This thread concerns the polymerase beta nucleotidyltransferase domain-containing protein from the Bacteroidota/Chlorobiota group, and a nanobody aimed at it.

Target sequence: MTKRKSEILSAITERLVKQFSPSKIYLFGSYAWGIPTKESDIDILILLSESIEPKARRAATAYKALRDFTDFPIDILVRTSEEFVPYSKVAATLHYKIANQGIVLYEE
Starting nanobody: QVQLQESGGGLVQAGGSLRLSCAASGNTLSIYIMGWYRQAPGKEREFVAAINDGGGANYADSVKGRFTISRDNAKNTVYLQMNSLKPEDTAVYYCASTIDLYWGQGTQVTVSS

Every structure and every binding effect described here is computed, not measured in a lab.

Step 1 takes three replacements together: Thr28Gly in CDR1, Asn58Gln in CDR2 and Asp100Asn in CDR3 (binder residues are counted straight along the chain, not by an antibody scheme). Thr28 only grazes the target's Arg4. Asn58 uses its side chain to hydrogen-bond the backbone of target Gln101. Asp100 lies against Arg4 and Ser6, and its side chain bonds to Ser6 and to the backbone of Lys5 and Ser6. The trio is much less likely to bind, by the model, so the starting design stays the reference. No dependable placement emerges, so new contacts can't be read. One likely factor is that Asn100 lacks the negative charge Asp100 holds near Arg4 and Lys5.

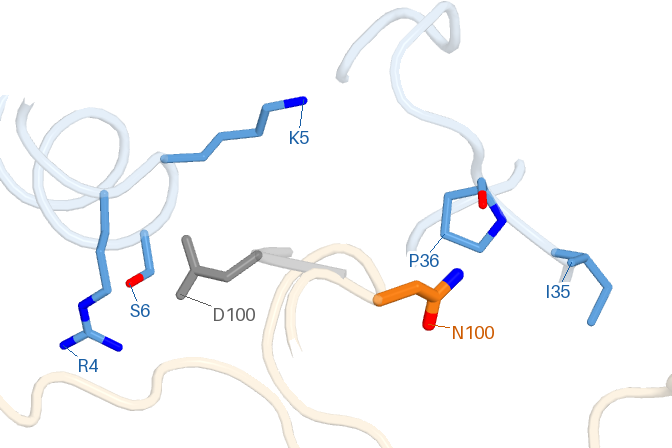
Asp100Asn, with the variant laid onto the earlier design's pose, near target Arg4, Lys5 and Ser6; in this and later close-ups the old side chain is gray, the new one orange and the target's residues blue. Dashes in these pictures mark polar contacts in a single prediction; the description keeps to bonds found in a majority of the models.

Step 2 pairs Leu29Tyr in CDR1 with Tyr59Ile at the end of CDR2. Leu29 bonds to target Arg4 through its own backbone, while Tyr59 has only a glancing contact with Gln101. The pair is predicted to be harmless, with no real change, and the reference stays put. Tyr29 keeps the backbone bond to Arg4, and Ile59 merely brushes Asn100. That fits a position 29 whose main contact doesn't depend on its side chain.

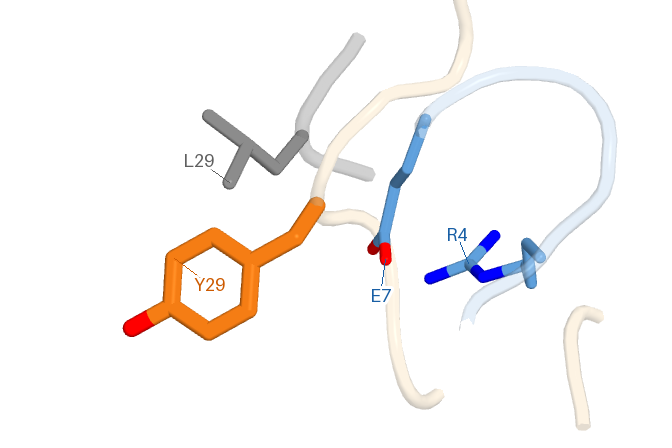
Leu29Tyr beside target Arg4 and Glu7.

Step 3 makes three small replacements: Ile31Leu and Ile33Val in CDR1, and Asn52Ser in CDR2. Ile31 hardly meets Arg4, Ile33 rests against the target's Ile103, and the Asn52 side chain bonds to the backbone of Val104. This version is more likely to bind, by the model, and becomes the reference. Val33 still touches Ile103, Ser52 still bonds to the Val104 backbone, and the unchanged Asn58 now also reaches Ile103. A slightly closer fit from the smaller side chains at 33 and 52 may be the reason, but nothing separates the three.

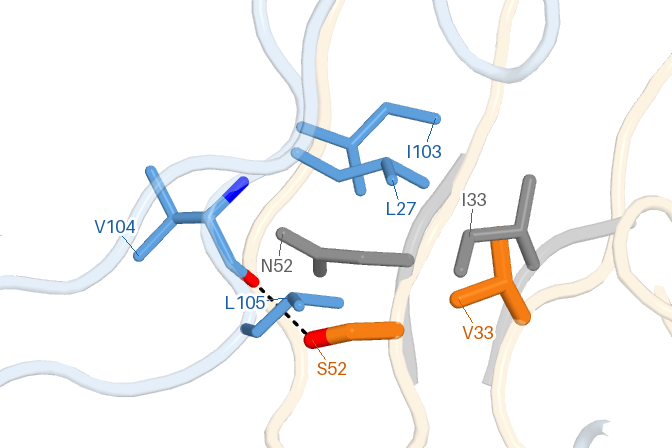
Ile33Val and Asn52Ser near target Ile103, Val104 and Leu105.

Step 4 tries Tyr32Ala and Val33Ile in CDR1 with Ile99Leu in CDR3. Tyr32 is busy in the reference: it lies against target Leu9, Ser10 and Leu105, and its side chain bonds to Thr13 and the backbone of Leu105. Val33 touches Ile103, and Ile99 nestles among Lys5, Ser6, Leu9 and Tyr31. The model expects this set to be harmful, and it is dropped. Ala32 has no steady contact with the target, Ile33 holds on to Ile103, and Leu99 loses Lys5. Alanine is probably too small to cover the surface Tyr32 had covered, though the other two replacements may share the blame.

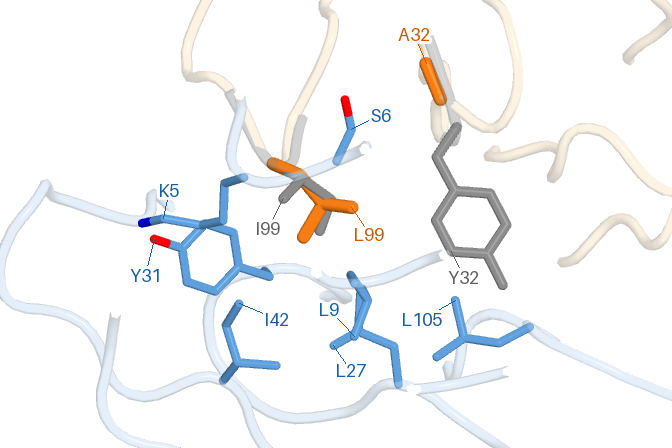
Ile99Leu and Tyr32Ala, with target Leu9, Tyr31 and Leu105 among the residues drawn.

Step 5 changes two CDR3 residues, Asp100Tyr and Tyr102Asp. Asp100 has the Arg4, Lys5 and Ser6 contacts described in step 1, and Tyr102 leans on Arg4. The double replacement is predicted to be very harmful, so the reference is unchanged. The model finds no trustworthy position for it. Tyr100 is bulky and uncharged where a short acidic side chain had been, which may be part of the trouble.

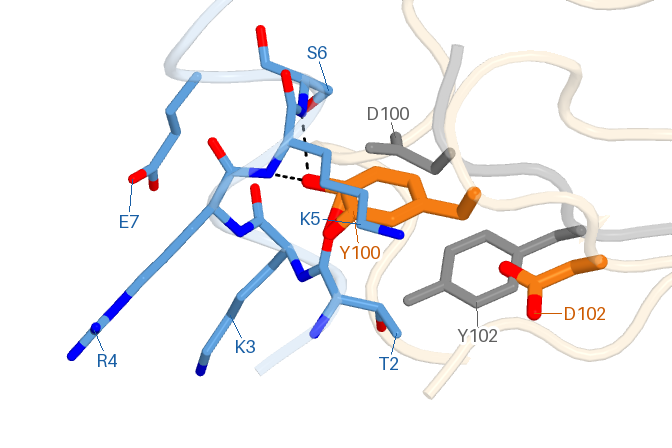
Asp100Tyr and Tyr102Asp around target Arg4, Lys5 and Ser6.

Step 6 combines Leu31Asn in CDR1 with Ile99Phe in CDR3. Leu31 scarcely touches Arg4, whereas Ile99 sits against Lys5, Ser6, Leu9 and Tyr31. By the model, the result is much less likely to bind, and it is not carried forward. Again the placement is too uncertain to show new contacts. Since Leu31 does so little, the larger aromatic ring at 99 is the more natural suspect, but the pair was never split.

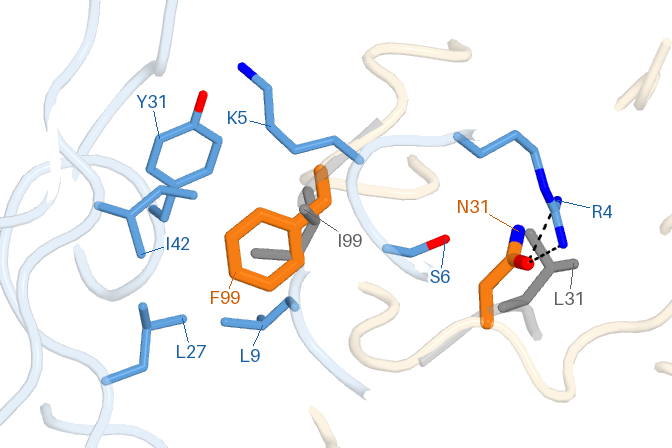
Ile99Phe and Leu31Asn, with target Lys5, Leu9 and Tyr31 among the residues shown.

Step 7 brings in Asn58Asp in CDR2 and Tyr102His in CDR3. In the current reference, Asn58 lies against Gln101, Gly102 and Ile103, and its side chain bonds to the backbone of Gly102; Tyr102 rests on Arg4. The model again predicts serious harm, and the reference holds. With no reliable pose, the contacts explain little. Asp58 does put a negative charge where a neutral polar side chain had fitted, a possible cause.

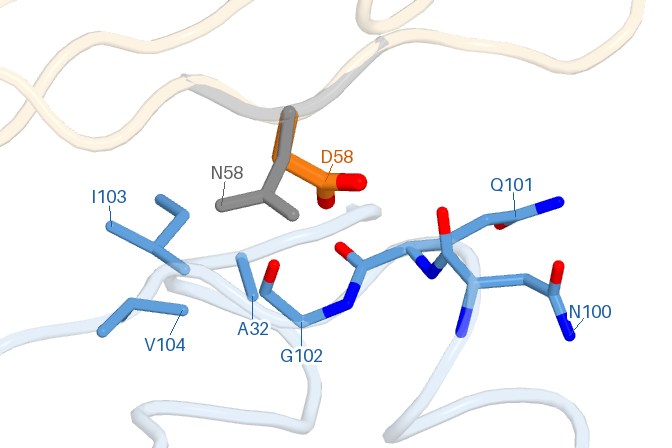
Asn58Asp, with the variant laid onto the earlier design's pose, near target Gln101, Gly102 and Ile103.

Step 8 goes back to the middle of CDR3 with Ile99His and Asp100Met. Ile99 is the greasy contact with Lys5, Ser6, Leu9 and Tyr31, and Asp100 is the acidic neighbor of Arg4 that also bonds around Lys5 and Ser6. This pair is far less likely to bind, by the model, and is set aside without a settled pose. The likely problem is swapped polarity: a polar ring replaces a nonpolar side chain, and a nonpolar chain replaces a charged one.

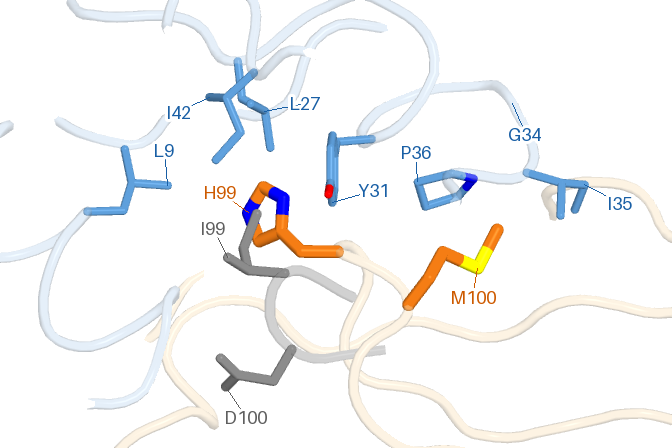
Ile99His and Asp100Met, with the variant laid onto the earlier design's pose, near target Leu9, Tyr31 and Pro36.

Step 9 spans two loops: Asn58Gly in CDR2, with Thr98Trp and Asp100Glu in CDR3. Asn58 contacts Gln101 to Ile103 and bonds to the Gly102 backbone, Thr98 just grazes Tyr31 and Pro36, and Asp100 has its usual contacts with Arg4, Lys5 and Ser6. The combination is predicted to be very harmful, so the reference remains. No dependable pose is found. Size may matter here, as Gly58 has no side chain to bond with, while Trp98 and Glu100 are both larger than what they replace.

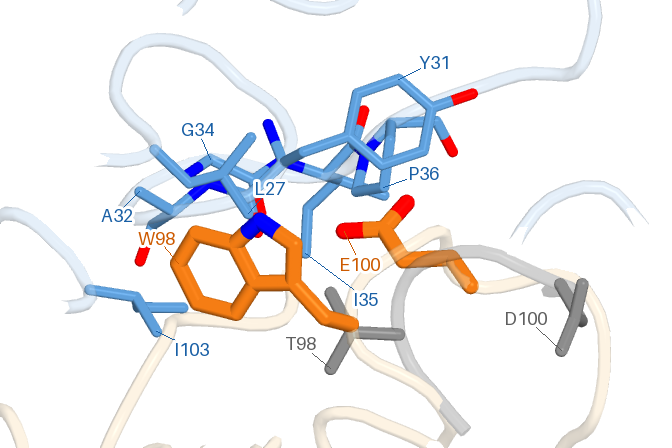
Asp100Glu and Thr98Trp, with the variant laid onto the earlier design's pose, near target Tyr31, Ile35 and Pro36.

Step 10 replaces Tyr32 with arginine and Asn58 with phenylalanine. Tyr32 covers Leu9, Ser10 and Leu105 and bonds to Thr13 and the Leu105 backbone; Asn58 touches Gln101, Gly102 and Ile103 and bonds to the Gly102 backbone. By the model, this version is much less likely to bind, and it goes no further. Here the binder shifts on the target. Arg32 bonds to the backbone of Val104 and Leu105, Phe58 keeps only Gln101, and the backbone bonds from Asn27, Leu29 and Ser30 disappear. Phe58 can't make the side-chain hydrogen bond that Asn58 made, which may contribute.

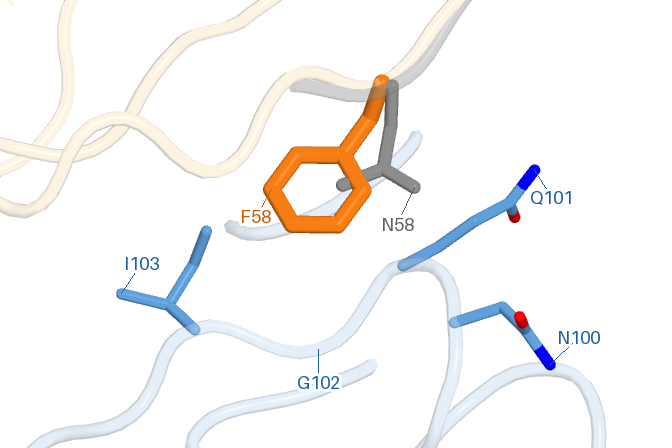
Asn58Phe, with the old binder laid onto the new pose, near target Gln101, Gly102 and Ile103.

Step 11 tests Ile99Val and Leu101Pro, both in CDR3. Ile99 fills the space by Lys5, Ser6, Leu9 and Tyr31; Leu101 covers target Pro36, Thr37 and Lys38. The prediction is strongly harmful, and the reference survives. There is no reliable pose to read. Proline is rigid and could disturb the loop, but Val99 is also smaller than isoleucine, and the two effects can't be separated.

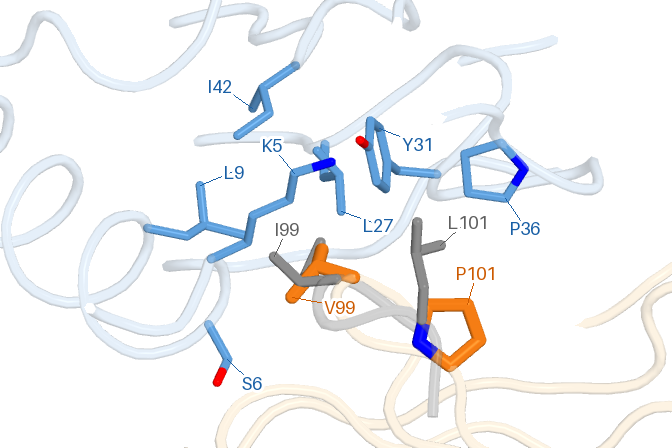
Ile99Val and Leu101Pro, with target Leu9, Tyr31 and Pro36 among the residues drawn.

Step 12 pairs Tyr32Leu in CDR1 with Gly56Ser in CDR2. Tyr32 has the contacts listed in step 10, and Gly56 has no steady contact. This design is more likely to bind, by the model, and becomes the new reference. Leu32 gives up the hydrogen bonds and settles against Ser6 and Leu9. Ser56 now touches Ile103 and Val104, and its side chain bonds to the Val104 backbone. A nonpolar side chain suits Leu9, and Ser56 adds a polar contact; how much each contributes is unknown.

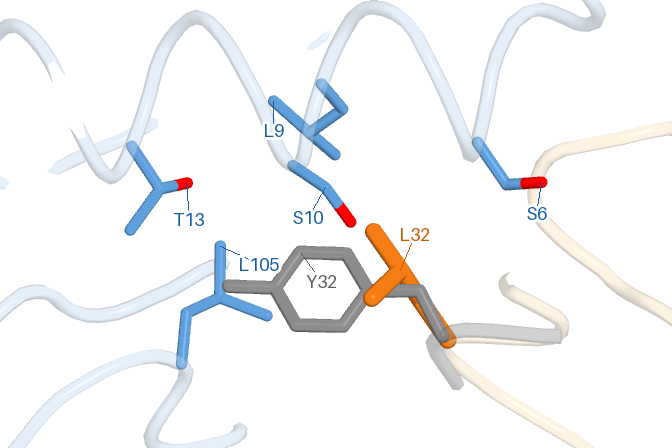
Tyr32Leu near target Ser6, Leu9 and Leu105.

Step 13 combines Asn27Gln in CDR1 with Ile99Leu in CDR3. Asn27 bonds to Arg4 through its backbone, and Ile99 has its familiar neighbors Lys5, Ser6, Leu9 and Tyr31. The model rates the pair as harmful, so it is not kept. Gln27 retains the backbone bond, while Leu99 loses Lys5, just as it did in step 4. Leucine is no smaller than isoleucine, so its different shape is the likelier issue.

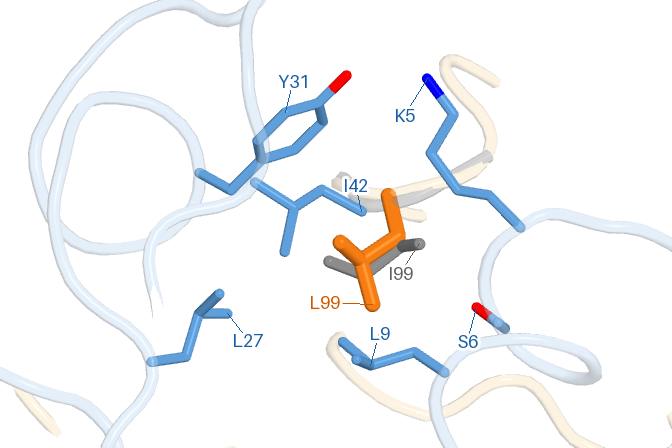
Ile99Leu near target Lys5, Leu9 and Tyr31.

Step 14 applies Ser52Asn, which restores the starting residue in CDR2, and Leu101Tyr in CDR3. Ser52 now only skims Ile103 and Val104; Leu101 covers Pro36, Thr37 and Lys38. The two together are less likely to bind, by the model, and the reference stays. Yet Asn52 bonds to the Val104 backbone, and Tyr101 keeps its old neighbors while adding Tyr31 and hydrogen bonds to Lys5, Tyr31 and the Thr37 backbone. Ser56 loses its bond to Val104, but the contacts as a whole don't explain the result.

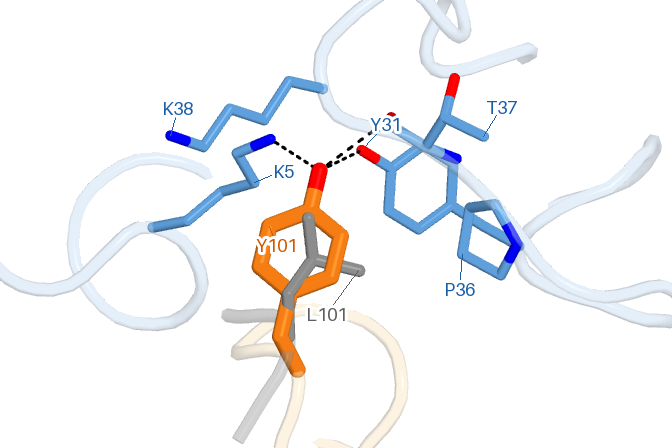
Leu101Tyr near target Lys5, Tyr31 and Pro36.

Step 15 introduces Ser30Ala in CDR1 and Asp100Lys in CDR3. Ser30 bonds to Ser6 through its backbone and lies against Glu7; Asp100 serves Arg4, Lys5 and Ser6 as before. Severe harm is the prediction, and the pair is discarded with no settled pose. Lys100 would set a positive charge beside Arg4 and Lys5, so repulsion is a reasonable inference.

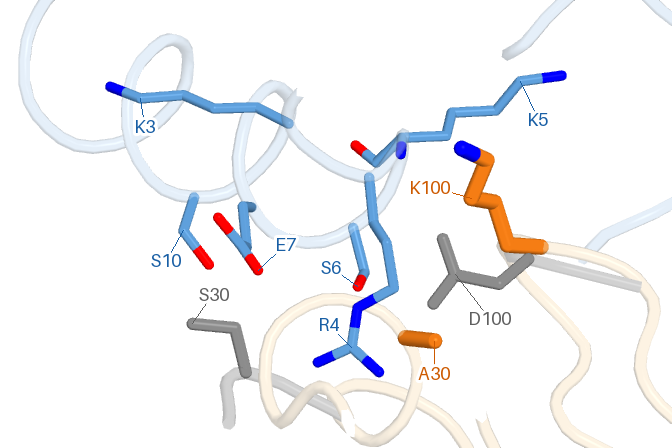
Asp100Lys and Ser30Ala, with the variant laid onto the earlier design's pose, near target Arg4, Lys5 and Glu7.

Step 16 makes three conservative replacements: Ser56Thr in CDR2, with Ile99Val and Asp100Glu in CDR3. Ser56 touches Ile103 and Val104 and bonds to the Val104 backbone, while Ile99 and Asp100 have the contacts already described. Mild as they look, the three are much less likely to bind, by the model, and the reference is kept. Thr56 loses its hydrogen bond, Val99 touches only Lys5, and Glu100 loses its bond to the Lys5 backbone. Glu100 keeps the charge, so side-chain length probably matters as well.

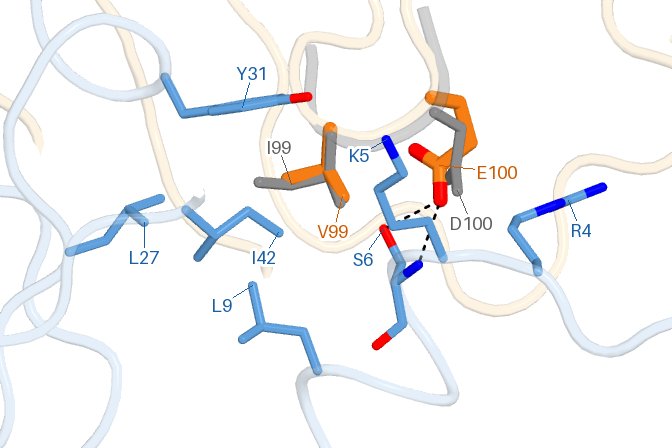
Ile99Val and Asp100Glu, with target Arg4, Lys5 and Leu9 among the residues shown.

Step 17 replaces two neighbors in CDR1, Leu29Ser and Ser30Tyr. Leu29 bonds to Arg4 through its backbone; Ser30 does the same with Ser6 and rests against Glu7. The pair is predicted to be helpful and becomes the reference. Both backbone bonds persist, Tyr30 spreads over Ser6, Glu7 and Ser10, and the unchanged Asp100 now forms a salt bridge with Arg4. The broader contact of Tyr30 may help, though Ser29 came with it.

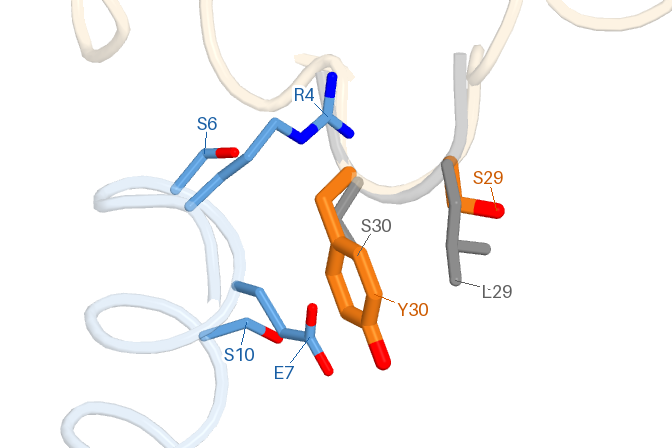
Ser30Tyr and Leu29Ser near target Arg4, Ser6 and Glu7.

Step 18 returns position 30 to serine with Tyr30Ser and adds Thr98Ile in CDR3. Tyr30 covers Ser6, Glu7 and Ser10 besides its backbone bond to Ser6, and Thr98 only grazes Tyr31 and Pro36. The model finds this version more likely to bind, and it takes over as the reference. Ser30 keeps the backbone bond and Glu7, Ser29 gains a hydrogen bond to Glu7, and Ile98 sits against Tyr31. The larger nonpolar side chain at 98 plausibly suits that aromatic neighbor, but the reversal at 30 isn't isolated from it.

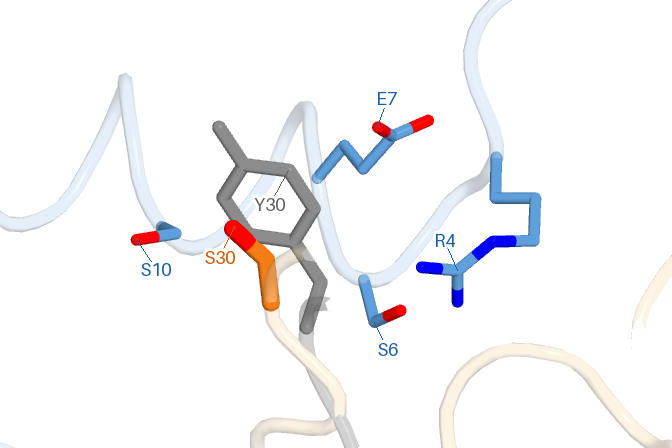
Tyr30Ser near target Arg4, Ser6 and Glu7.

Step 19 tries Asn27Lys and Ser30Thr in CDR1 with Ile99Gln in CDR3. Asn27 and Ser30 hold Arg4 and Ser6 through their backbones, and Ile99 now touches Leu27 as well as Lys5, Ser6, Leu9 and Tyr31. This set is much less likely to bind, by the model, and is rejected. Lys27 pairs with Glu7 but crowds the like-charged Arg4, Thr30 bonds to Arg4 and Ser6, and Gln99 keeps only Ser6. A polar side chain in a largely nonpolar spot is a likely contributor.

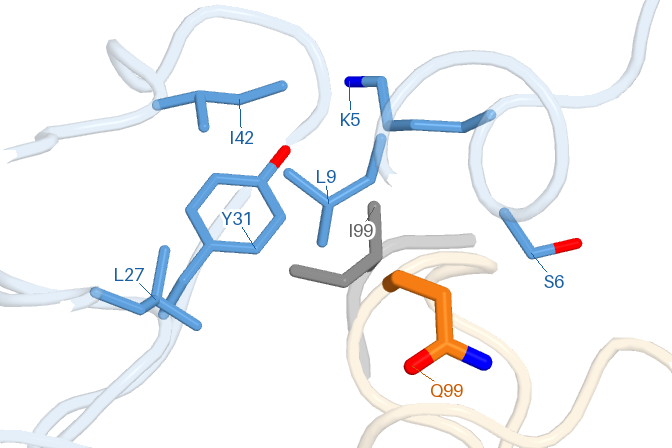
Ile99Gln near target Ser6, Leu9, Leu27 and Tyr31.

The best design is therefore the one from step 18, predicted to be far more likely to bind than the start. It carries Leu29Ser, Ile31Leu, Tyr32Leu, Ile33Val, Asn52Ser, Gly56Ser and Thr98Ile.

Final nanobody: QVQLQESGGGLVQAGGSLRLSCAASGNTSSLLVMGWYRQAPGKEREFVAAISDGGSANYADSVKGRFTISRDNAKNTVYLQMNSLKPEDTAVYYCASIIDLYWGQGTQVTVSS

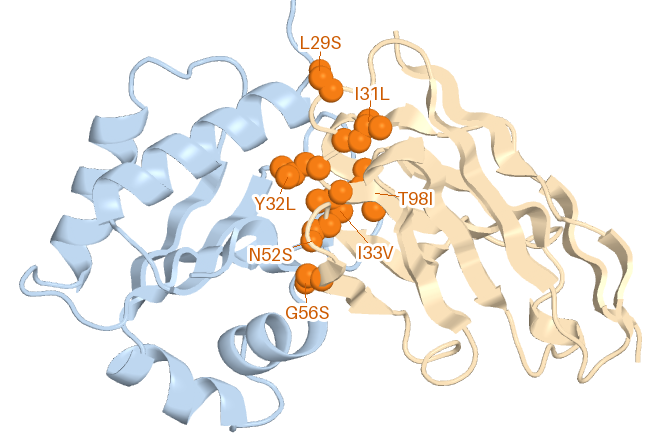
The whole final complex, target pale blue and binder pale orange, with the side chains that differ from the start as orange spheres.

What the predictions favor for this target is a CDR3 with isoleucine at 99 and aspartate at 100. Ile99 meets Lys5, Ser6, Leu9, Leu27 and Tyr31, and every set containing Leu, Val, Phe, His or Gln there fared worse. Asp100 answers Arg4, Lys5 and Ser6 with a short, negative side chain; sets with Asn, Tyr, Met, Lys or even Glu all fared much worse. Those replacements always had company, so the case is consistent rather than proven. Beside them, a nonpolar Leu101 covers Pro36 to Lys38, and Ile98 suits Tyr31, whereas Trp98 appeared only in a failed set.

In CDR2, keep Asn58, whose side chain bonds to the target's backbone around Ala32 and Gln101; Gln, Asp, Gly and Phe all came in poor combinations. Small polar serines at 52 and 56 suit the Val104 backbone. In CDR1, a medium nonpolar residue at 32 fits Leu9 and Leu105, while Ala and Arg appeared in losing sets. Positions 27, 29 and 30 work largely through their backbones, so 29 tolerates Leu, Tyr or Ser, and 30 accepts Ser or Tyr. What to avoid, on this evidence, is extra positive charge near Arg4 and Lys5, polar side chains at 99, and any casual change at 58 or 100.